Engineer: A lone arginine sits among the leucines, valines and prolines of this site, on an EthD domain-containing protein from Pseudomonadota.

The target sequence is MNTVRPCEPSSLPPNPPFFEPLFDPDWRPPVSTPKTYVKRLGILRCKDGMSHQEFTEHWLKRHAALCLKLPGLRRYSVNLVDRARFPHFDYDGFSELWFDSEEALVSSLSSPEGKTLLADLPNFAKDVSPIISVEHQMLWP

The starting minibinder is MVLFMELSREEKLEKIEKLVEIFKKRKGREPTPKEMIREAIITLPGVPDEEELEELVKEVLNS

A model of the two together, with the target as the first chain:
Amino acid sequence: MNTVRPCEPSSLPPNPPFFEPLFDPDWRPPVSTPKTYVKRLGILRCKDGMSHQEFTEHWLKRHAALCLKLPGLRRYSVNLVDRARFPHFDYDGFSELWFDSEEALVSSLSSPEGKTLLADLPNFAKDVSPIISVEHQMLWP
Amino acid sequence: MVLFMELSREEKLEKIEKLVEIFKKRKGREPTPKEMIREAIITLPGVPDEEELEELVKEVLNS
Repeated sequence: MNTVRPCEPSSLPPNPPFFEPLFDPDWRPPVSTPKTYVKRLGILRCKDGMSHQEFTEHWLKRHAALCLKLPGLRRYSVNLVDRARFPHFDYDGFSELWFDSEEALVSSLSSPEGKTLLADLPNFAKDVSPIISVEHQMLWP
Repeated sequence: MVLFMELSREEKLEKIEKLVEIFKKRKGREPTPKEMIREAIITLPGVPDEEELEELVKEVLNS
């Protein structure tokens, strides 16, 4: 005997702020190319004797300019800890770099631009933790 | 991690030895020099001198 199922809770949620095209059922990313980037994080601690302001300025003005020259770099962000609100967080910031593949990442860091970028690290960082992450984009953008 | 370029030579060799051990556990075989150079570039902070890295990798793999 087929029974009538109770109605689900009656709400579709209120319309959230839309990101176009969040509710397009026909939307899909282009299929023919790998859109799964390799994402490299660099998690940094500020050099001893350097203020957070000096660390921030070096990273955003000098180091980032070097990083933007990396061949094969698809996306790049610098994330600085709001140290005034989070005075006890273990790290001072982290970068996110996107490449098409691990091969692209290795080639980029092995390039003259990559060598110059890496040689700048001791000017503002005492600790760096390089990470490859597997990014799962749960809501994007 | 302390920047690789700021480590002593002996500390650099130790880091590479640890990467070799990780590779062997993951792959079930010995790595080549090229494979270890690639792993070092991916996993170690601050490796701007590939000539030095190649030398150290060869020393570890030949020992």

Analyst: Every structure and outcome here is computed, not measured. Edits are always to the binder, and the residues they touch are the target's.

Engineer: Take leucine 3 to phenylalanine, isoleucine 41 to valine, proline 45 to leucine and glutamate 50 to glutamine.

Analyst: In the binder's loops, Leu3 touches Leu121, Pro122 and Val128, and Pro45 touches Val128 and Pro130. In its helices, Ile41 meets Val106 and Leu109, and Glu50 meets Ser110 and Lys115. The mutant is predicted to diminish binding. No reliable pose emerges to show why.

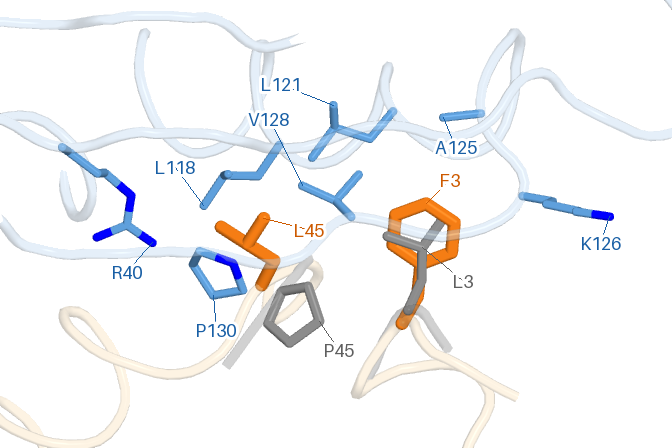
Leucine 3 to phenylalanine and proline 45 to leucine near target Leu121, Val128 and Pro130, with old side chains gray, new ones orange and target residues blue. In every panel, a dashed line is a polar contact in that particular model; the text counts only contacts that most of the models share.

Engineer: What about leucine 3 to isoleucine with proline 48 to alanine?

Analyst: Leu3 has those same nonpolar partners, and loop residue Pro48 rests on Ala119. This pair is expected to enhance affinity and becomes the working design. Ile3 keeps all three partners, Ala48 makes only glancing contact, and binder Met5 and Glu6 gain Ala119 and Pro122, respectively. The opening loop may settle better against the target helix.

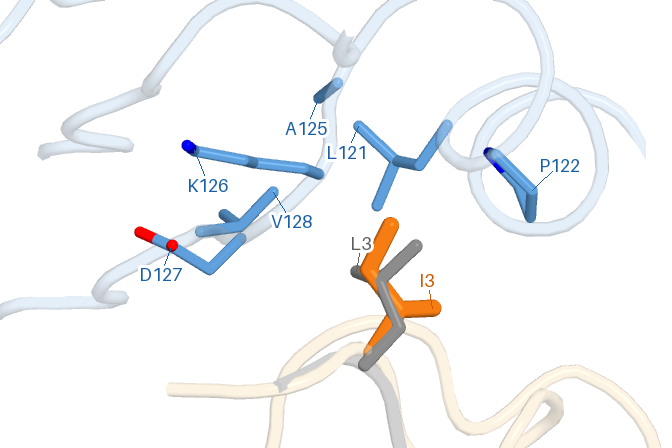
Leucine 3 to isoleucine beside target Leu121, Pro122 and Val128.

Engineer: And methionine 5 to lysine with alanine 48 to glutamate?

Analyst: Met5 lies on Ala119 and Pro122, while Ala48 grazes Lys115, Leu118 and Ala119. The edits are predicted to diminish binding. The pose is uncertain, but charges may suit this largely nonpolar patch poorly.

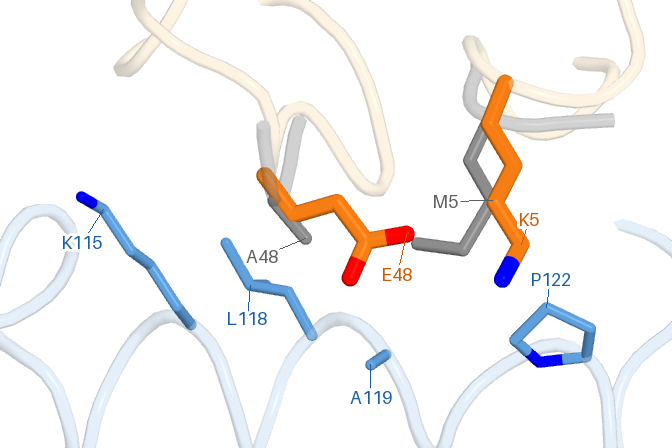
Methionine 5 to lysine and alanine 48 to glutamate near target Lys115, Ala119 and Pro122.

Engineer: How about arginine 38 to serine with alanine 48 to glutamine?

Analyst: Arg38, on the binder's second helix, forms a salt bridge with Glu102 and touches Val106; Ala48 skims the target helix. Reduced affinity is expected. Gln48 leans on Lys115, but Ser38 only brushes Val106, so the lost charge pair is a plausible cause.

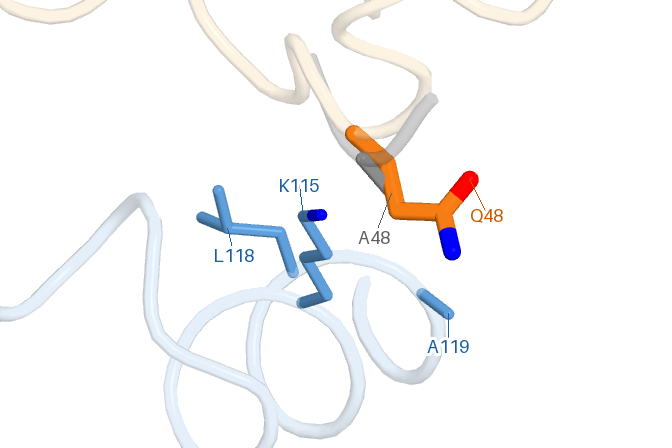
Alanine 48 to glutamine beside target Lys115, Leu118 and Ala119.

Engineer: What happens with isoleucine 3 to lysine and valine 47 to phenylalanine?

Analyst: Ile3 sits against Leu121, Pro122 and Val128, and loop residue Val47 just reaches Leu118. This mutant is predicted to diminish binding sharply, with no dependable pose. Burying a charge or crowding the helix with a ring could be responsible.

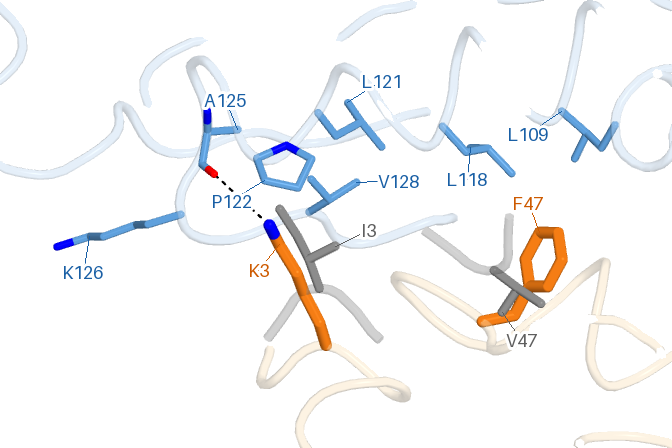
Isoleucine 3 to lysine and valine 47 to phenylalanine near target Leu118, Leu121 and Val128.

Engineer: Consider methionine 1 to glycine with glutamate 50 to methionine.

Analyst: Met1 shares a backbone hydrogen bond with Val128; Glu50 hydrogen-bonds to Ser110 and touches Lys115. The pair is predicted to boost binding greatly and is carried forward. Gly1 keeps the Val128 bond and adds one to Asp127, Met50 rests on Ser110, and binder Ala48 settles against Lys115. Glycine's flexibility may help the terminus follow the target strand, though either edit could matter.

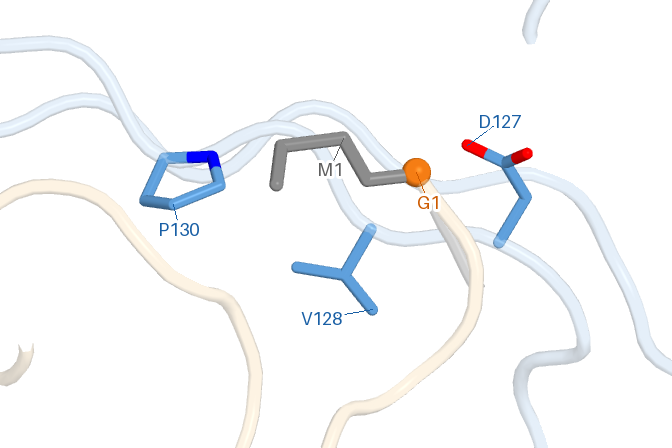
Methionine 1 to glycine beside target Asp127, Val128 and Pro130.

Engineer: And methionine 5 to phenylalanine with alanine 48 to glycine?

Analyst: Met5 covers Ala119 and Pro122, and Ala48 meets Lys115. These edits are expected to reduce affinity. Phe5 trades Pro122 for Leu118, and Gly48 hardly makes contact, although binder Asp49 picks up Lys115. Losing the proline contact or alanine's methyl group may loosen the fit.

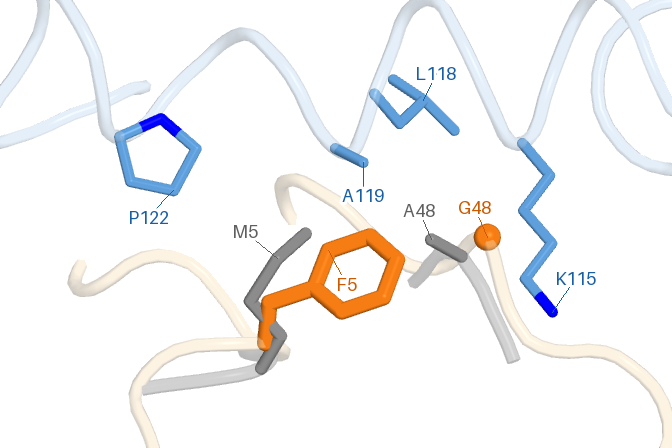
Methionine 5 to phenylalanine and alanine 48 to glycine near target Lys115, Leu118 and Pro122.

Engineer: What of glycine 1 to methionine with methionine 5 to asparagine?

Analyst: Gly1 bonds to Asp127 and Val128, while Met5 still covers Ala119 and Pro122. The prediction is diminished binding. Binder Ala48 gains Ala119, but the Asp127 bond disappears and the short, polar Asn5 finds no stable partner. Either loss could explain it.

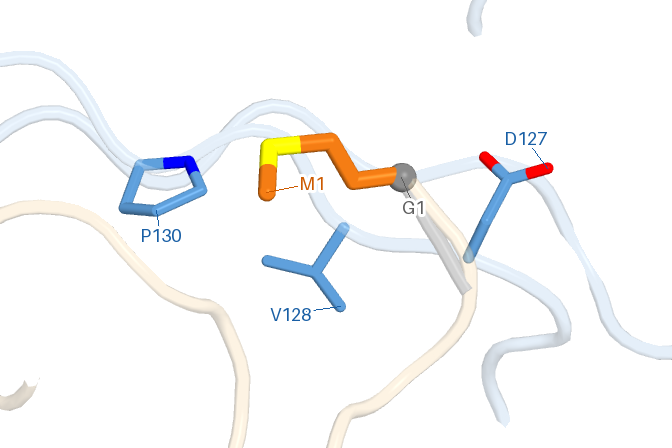
Glycine 1 to methionine beside target Asp127, Val128 and Pro130.

Engineer: Take valine 2 to proline, glutamate 6 to methionine, threonine 43 to asparagine and proline 45 to glycine.

Analyst: Val2 grazes Lys126 and Asp127, Glu6 touches Pro122, helical Thr43 brushes Pro130, and Pro45 lies on Val128 and Pro130. Together the edits are expected to enhance affinity, and all enter the working design. Met6 keeps Pro122, the other three make faint contact, and binder Ile3 gains Lys126 and Asp127. Proline restricts the backbone, so Pro2 may help position Ile3, but its share is unknown.

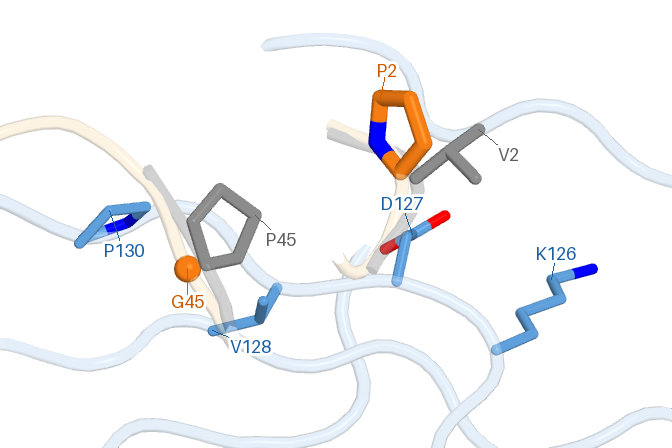
Proline 45 to glycine and valine 2 to proline near target Asp127, Val128 and Pro130.

Engineer: How does methionine 5 to phenylalanine fare with leucine 44 to lysine?

Analyst: Met5 spans Ala119 and Pro122; loop residue Leu44 skims Arg40 and Pro130. The mutant is predicted to diminish binding. Phe5 adds Leu118 and Lys44 only grazes Pro130, while binder Ile3 loses Ala125 and Lys126, and binder Ile41 loses its backbone bond to Arg40. The ring or the new positive charge may displace neighboring residues.

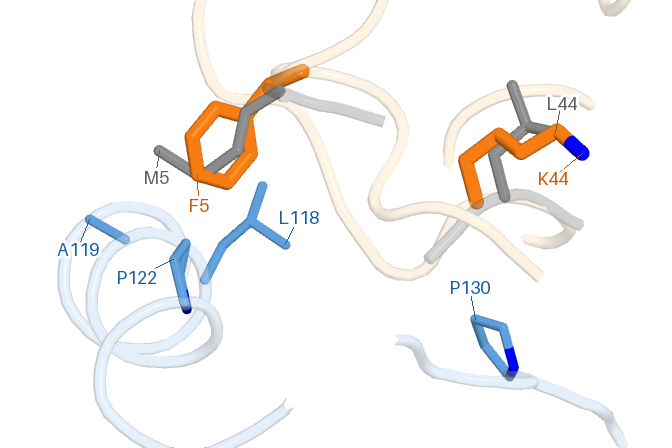
Methionine 5 to phenylalanine and leucine 44 to lysine near target Leu118, Pro122 and Pro130.

Engineer: And methionine 5 to isoleucine with isoleucine 42 to leucine?

Analyst: Met5 has the same partners, and helical Ile42 touches Val106 and Ile132 while its backbone bonds to Arg40. This pair is predicted to boost binding and is kept. Those contacts all persist, and binder Leu44 adds a backbone bond to Arg40. A change in nonpolar shape may seat the helix end better around that arginine.

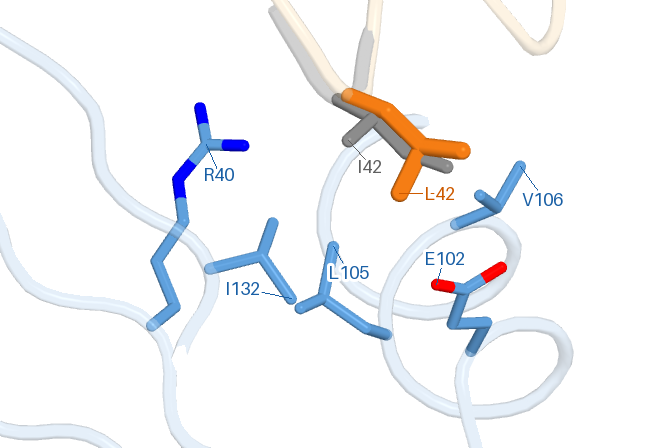
Isoleucine 42 to leucine beside target Arg40, Val106 and Ile132.

Engineer: What about isoleucine 41 to valine with glycine 45 to leucine?

Analyst: Ile41 bonds to Arg40 and presses on Val106 and Leu109; Gly45 lightly meets Val128 and Pro130. Greatly reduced affinity is expected, and no trustworthy pose results. Valine may underfill the contact, or leucine may strain the loop.

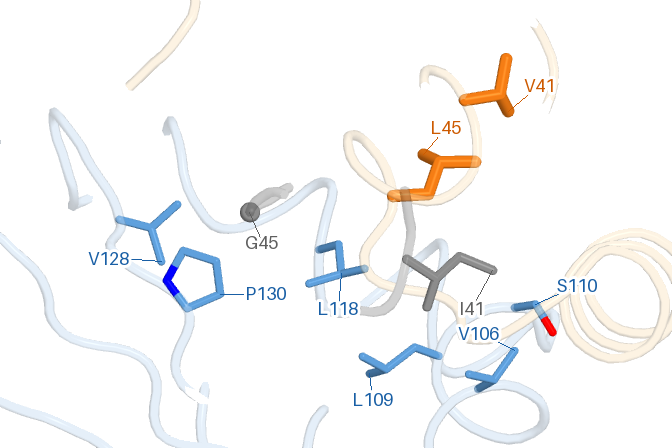
Isoleucine 41 to valine and glycine 45 to leucine, overlaid on the earlier design's pose, near target Val106, Leu109 and Pro130.

Engineer: Consider isoleucine 3 to leucine, isoleucine 41 to valine, glycine 45 to glutamine and alanine 48 to tyrosine.

Analyst: Ile3 now touches Leu121, Pro122 and Ala125 through Val128. Ile41 and Gly45 sit as before, and Ala48 fits against Lys115, Leu118 and Ala119. The set is predicted to diminish binding steeply. Without a credible pose, the cause stays unresolved.

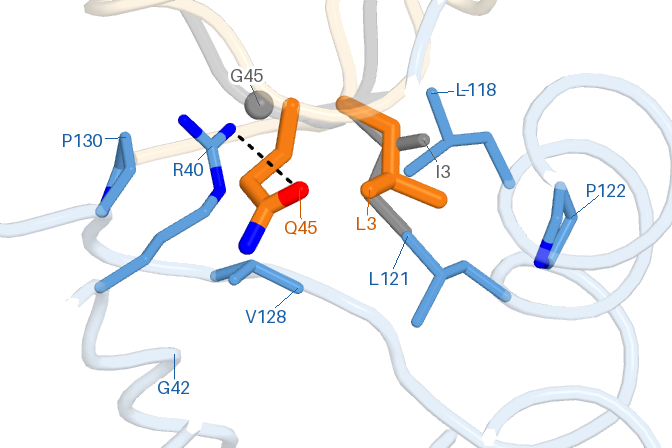
Isoleucine 3 to leucine and glycine 45 to glutamine near target Leu121, Val128 and Pro130.

Engineer: And proline 2 to histidine with alanine 48 to glutamate?

Analyst: Pro2 brushes Asp127, and Ala48 has its three helix partners. The pair is expected to reduce affinity substantially. His2 merely grazes Val128, and Glu48 scarcely reaches Lys115 despite their opposite charges. The binder's opening loop appears to slip: Gly1 loses a bond to Ser129, Ile3 trades Pro122 and Ala125 for Pro130, and Met6 gains Leu121 and Lys126.

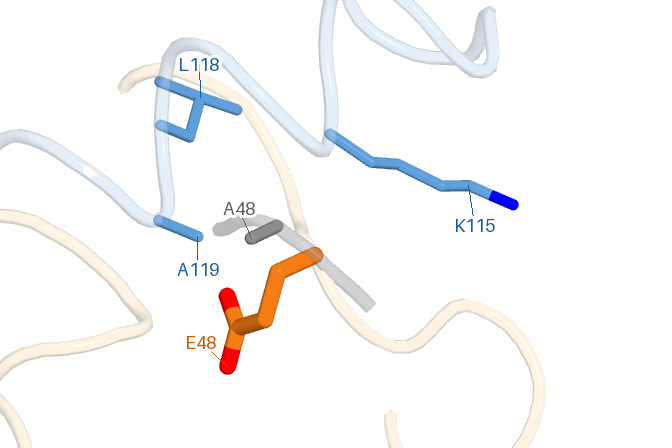
Alanine 48 to glutamate beside target Lys115, Leu118 and Ala119.

Engineer: What comes of isoleucine 3 to serine with methionine 6 to asparagine?

Analyst: Ile3 bridges the target's helix and strand, and Met6 rests on Pro122. Much diminished binding is predicted. Ser3 retains only Val128, Asn6 hardly reaches Pro122, and binder Gly1 loses its Ser129 bond. Small polar groups probably leave this nonpolar surface uncovered.

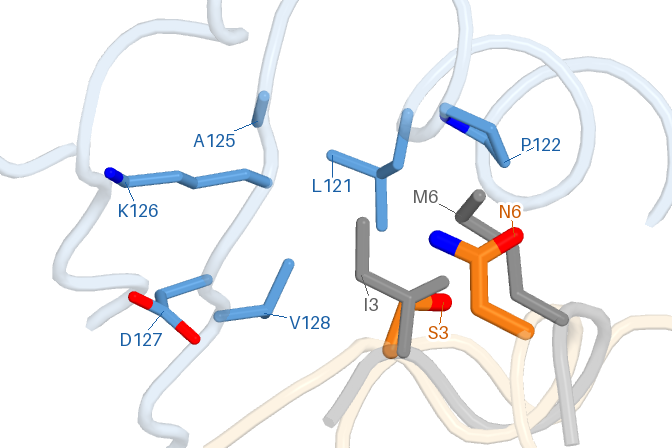
Isoleucine 3 to serine and methionine 6 to asparagine near target Leu121, Pro122 and Val128.

Engineer: How about isoleucine 5 to aspartate with asparagine 43 to arginine?

Analyst: Ile5 covers Ala119 and Pro122, while Asn43 skims Pro130. This mutant is expected to reduce affinity. Arg43 stays peripheral and binder Leu42 gains Leu105, but Asp5 holds no lasting contact, likely because a carboxylate prefers water to that patch.

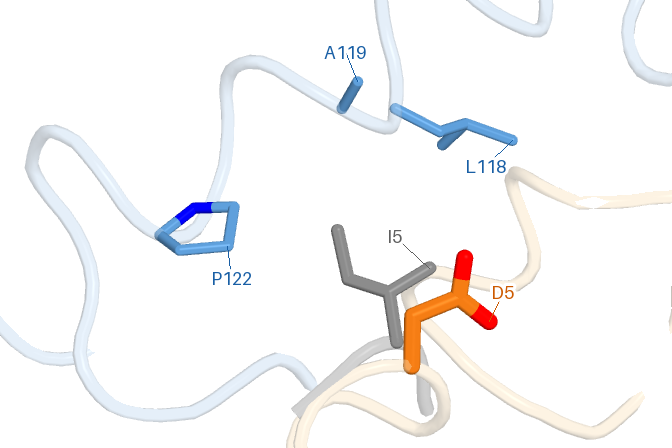
Isoleucine 5 to aspartate beside target Leu118, Ala119 and Pro122.

Engineer: And isoleucine 3 to leucine with alanine 48 to histidine?

Analyst: Ile3 again bridges helix and strand, and Ala48 meets Lys115, Leu118 and Ala119. The edits are predicted to diminish binding greatly. His48 keeps those partners, but Leu3 loses Ala125 and Asp127, and binder Ile5 loses Ala119. Leucine's different branching may fit less closely, or histidine's bulk may push Ile5 aside.

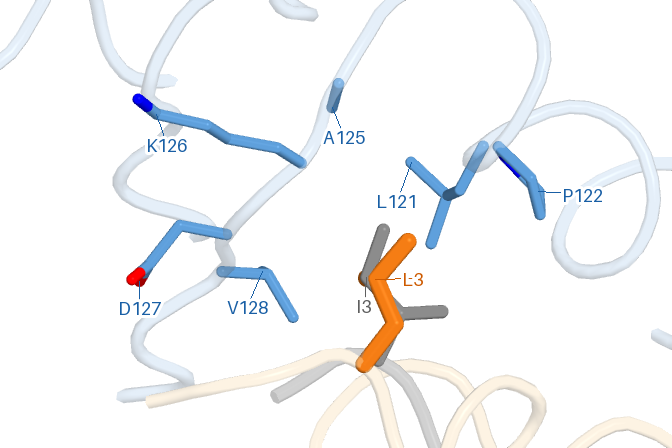
Isoleucine 3 to leucine beside target Leu121, Ala125 and Asp127.

Engineer: Which design comes out best overall?

Analyst: The working design that gains Ile5 and Leu42. It also carries Gly1, Pro2, Ile3, Met6, Asn43, Gly45, Ala48 and Met50, and is expected to enhance affinity greatly over the start, with a confidently modelled interface.

Its sequence is GPIFIMLSREEKLEKIEKLVEIFKKRKGREPTPKEMIREAILNLGGVADMEELEELVKEVLNS

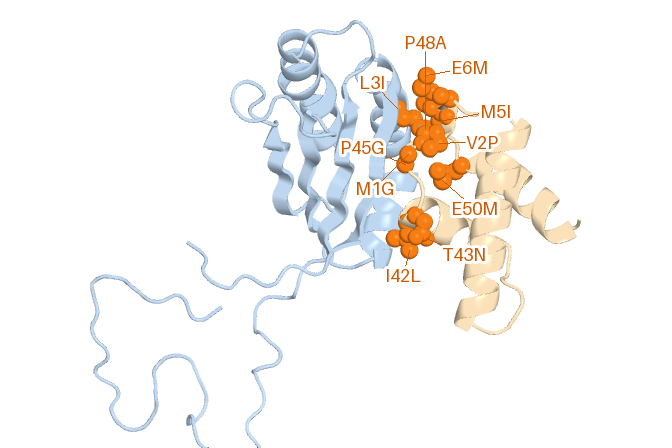
The whole final complex, with the target pale blue, the binder pale orange and side chains that differ from the start as orange spheres.

Engineer: So what does this target want from a binder?

Analyst: Every mutant combines edits, so individual preferences are inferred. The predictions favor an opening loop that follows the target strand, with binder Gly1 bonding to Val128 and Ser129, and binder Ile3 filling the space by Leu121, Pro122 and Val128. At position 5 they favor a medium nonpolar side chain over target Ala119 and Pro122, and at 48 a small alanine against the same helix.

On the other side, they favor offering target Arg40 the backbone of binder residues 41, 42 and 44, with Ile41 and Leu42 covering target Val106, Leu109 and Ile132, and binder Arg38 pairing with Glu102. They disfavor mutants with polar or charged residues at 3 or 5, phenylalanine at either, serine at 38, valine at 41 alongside a larger residue at 45, or glycine or anything bulky at 48.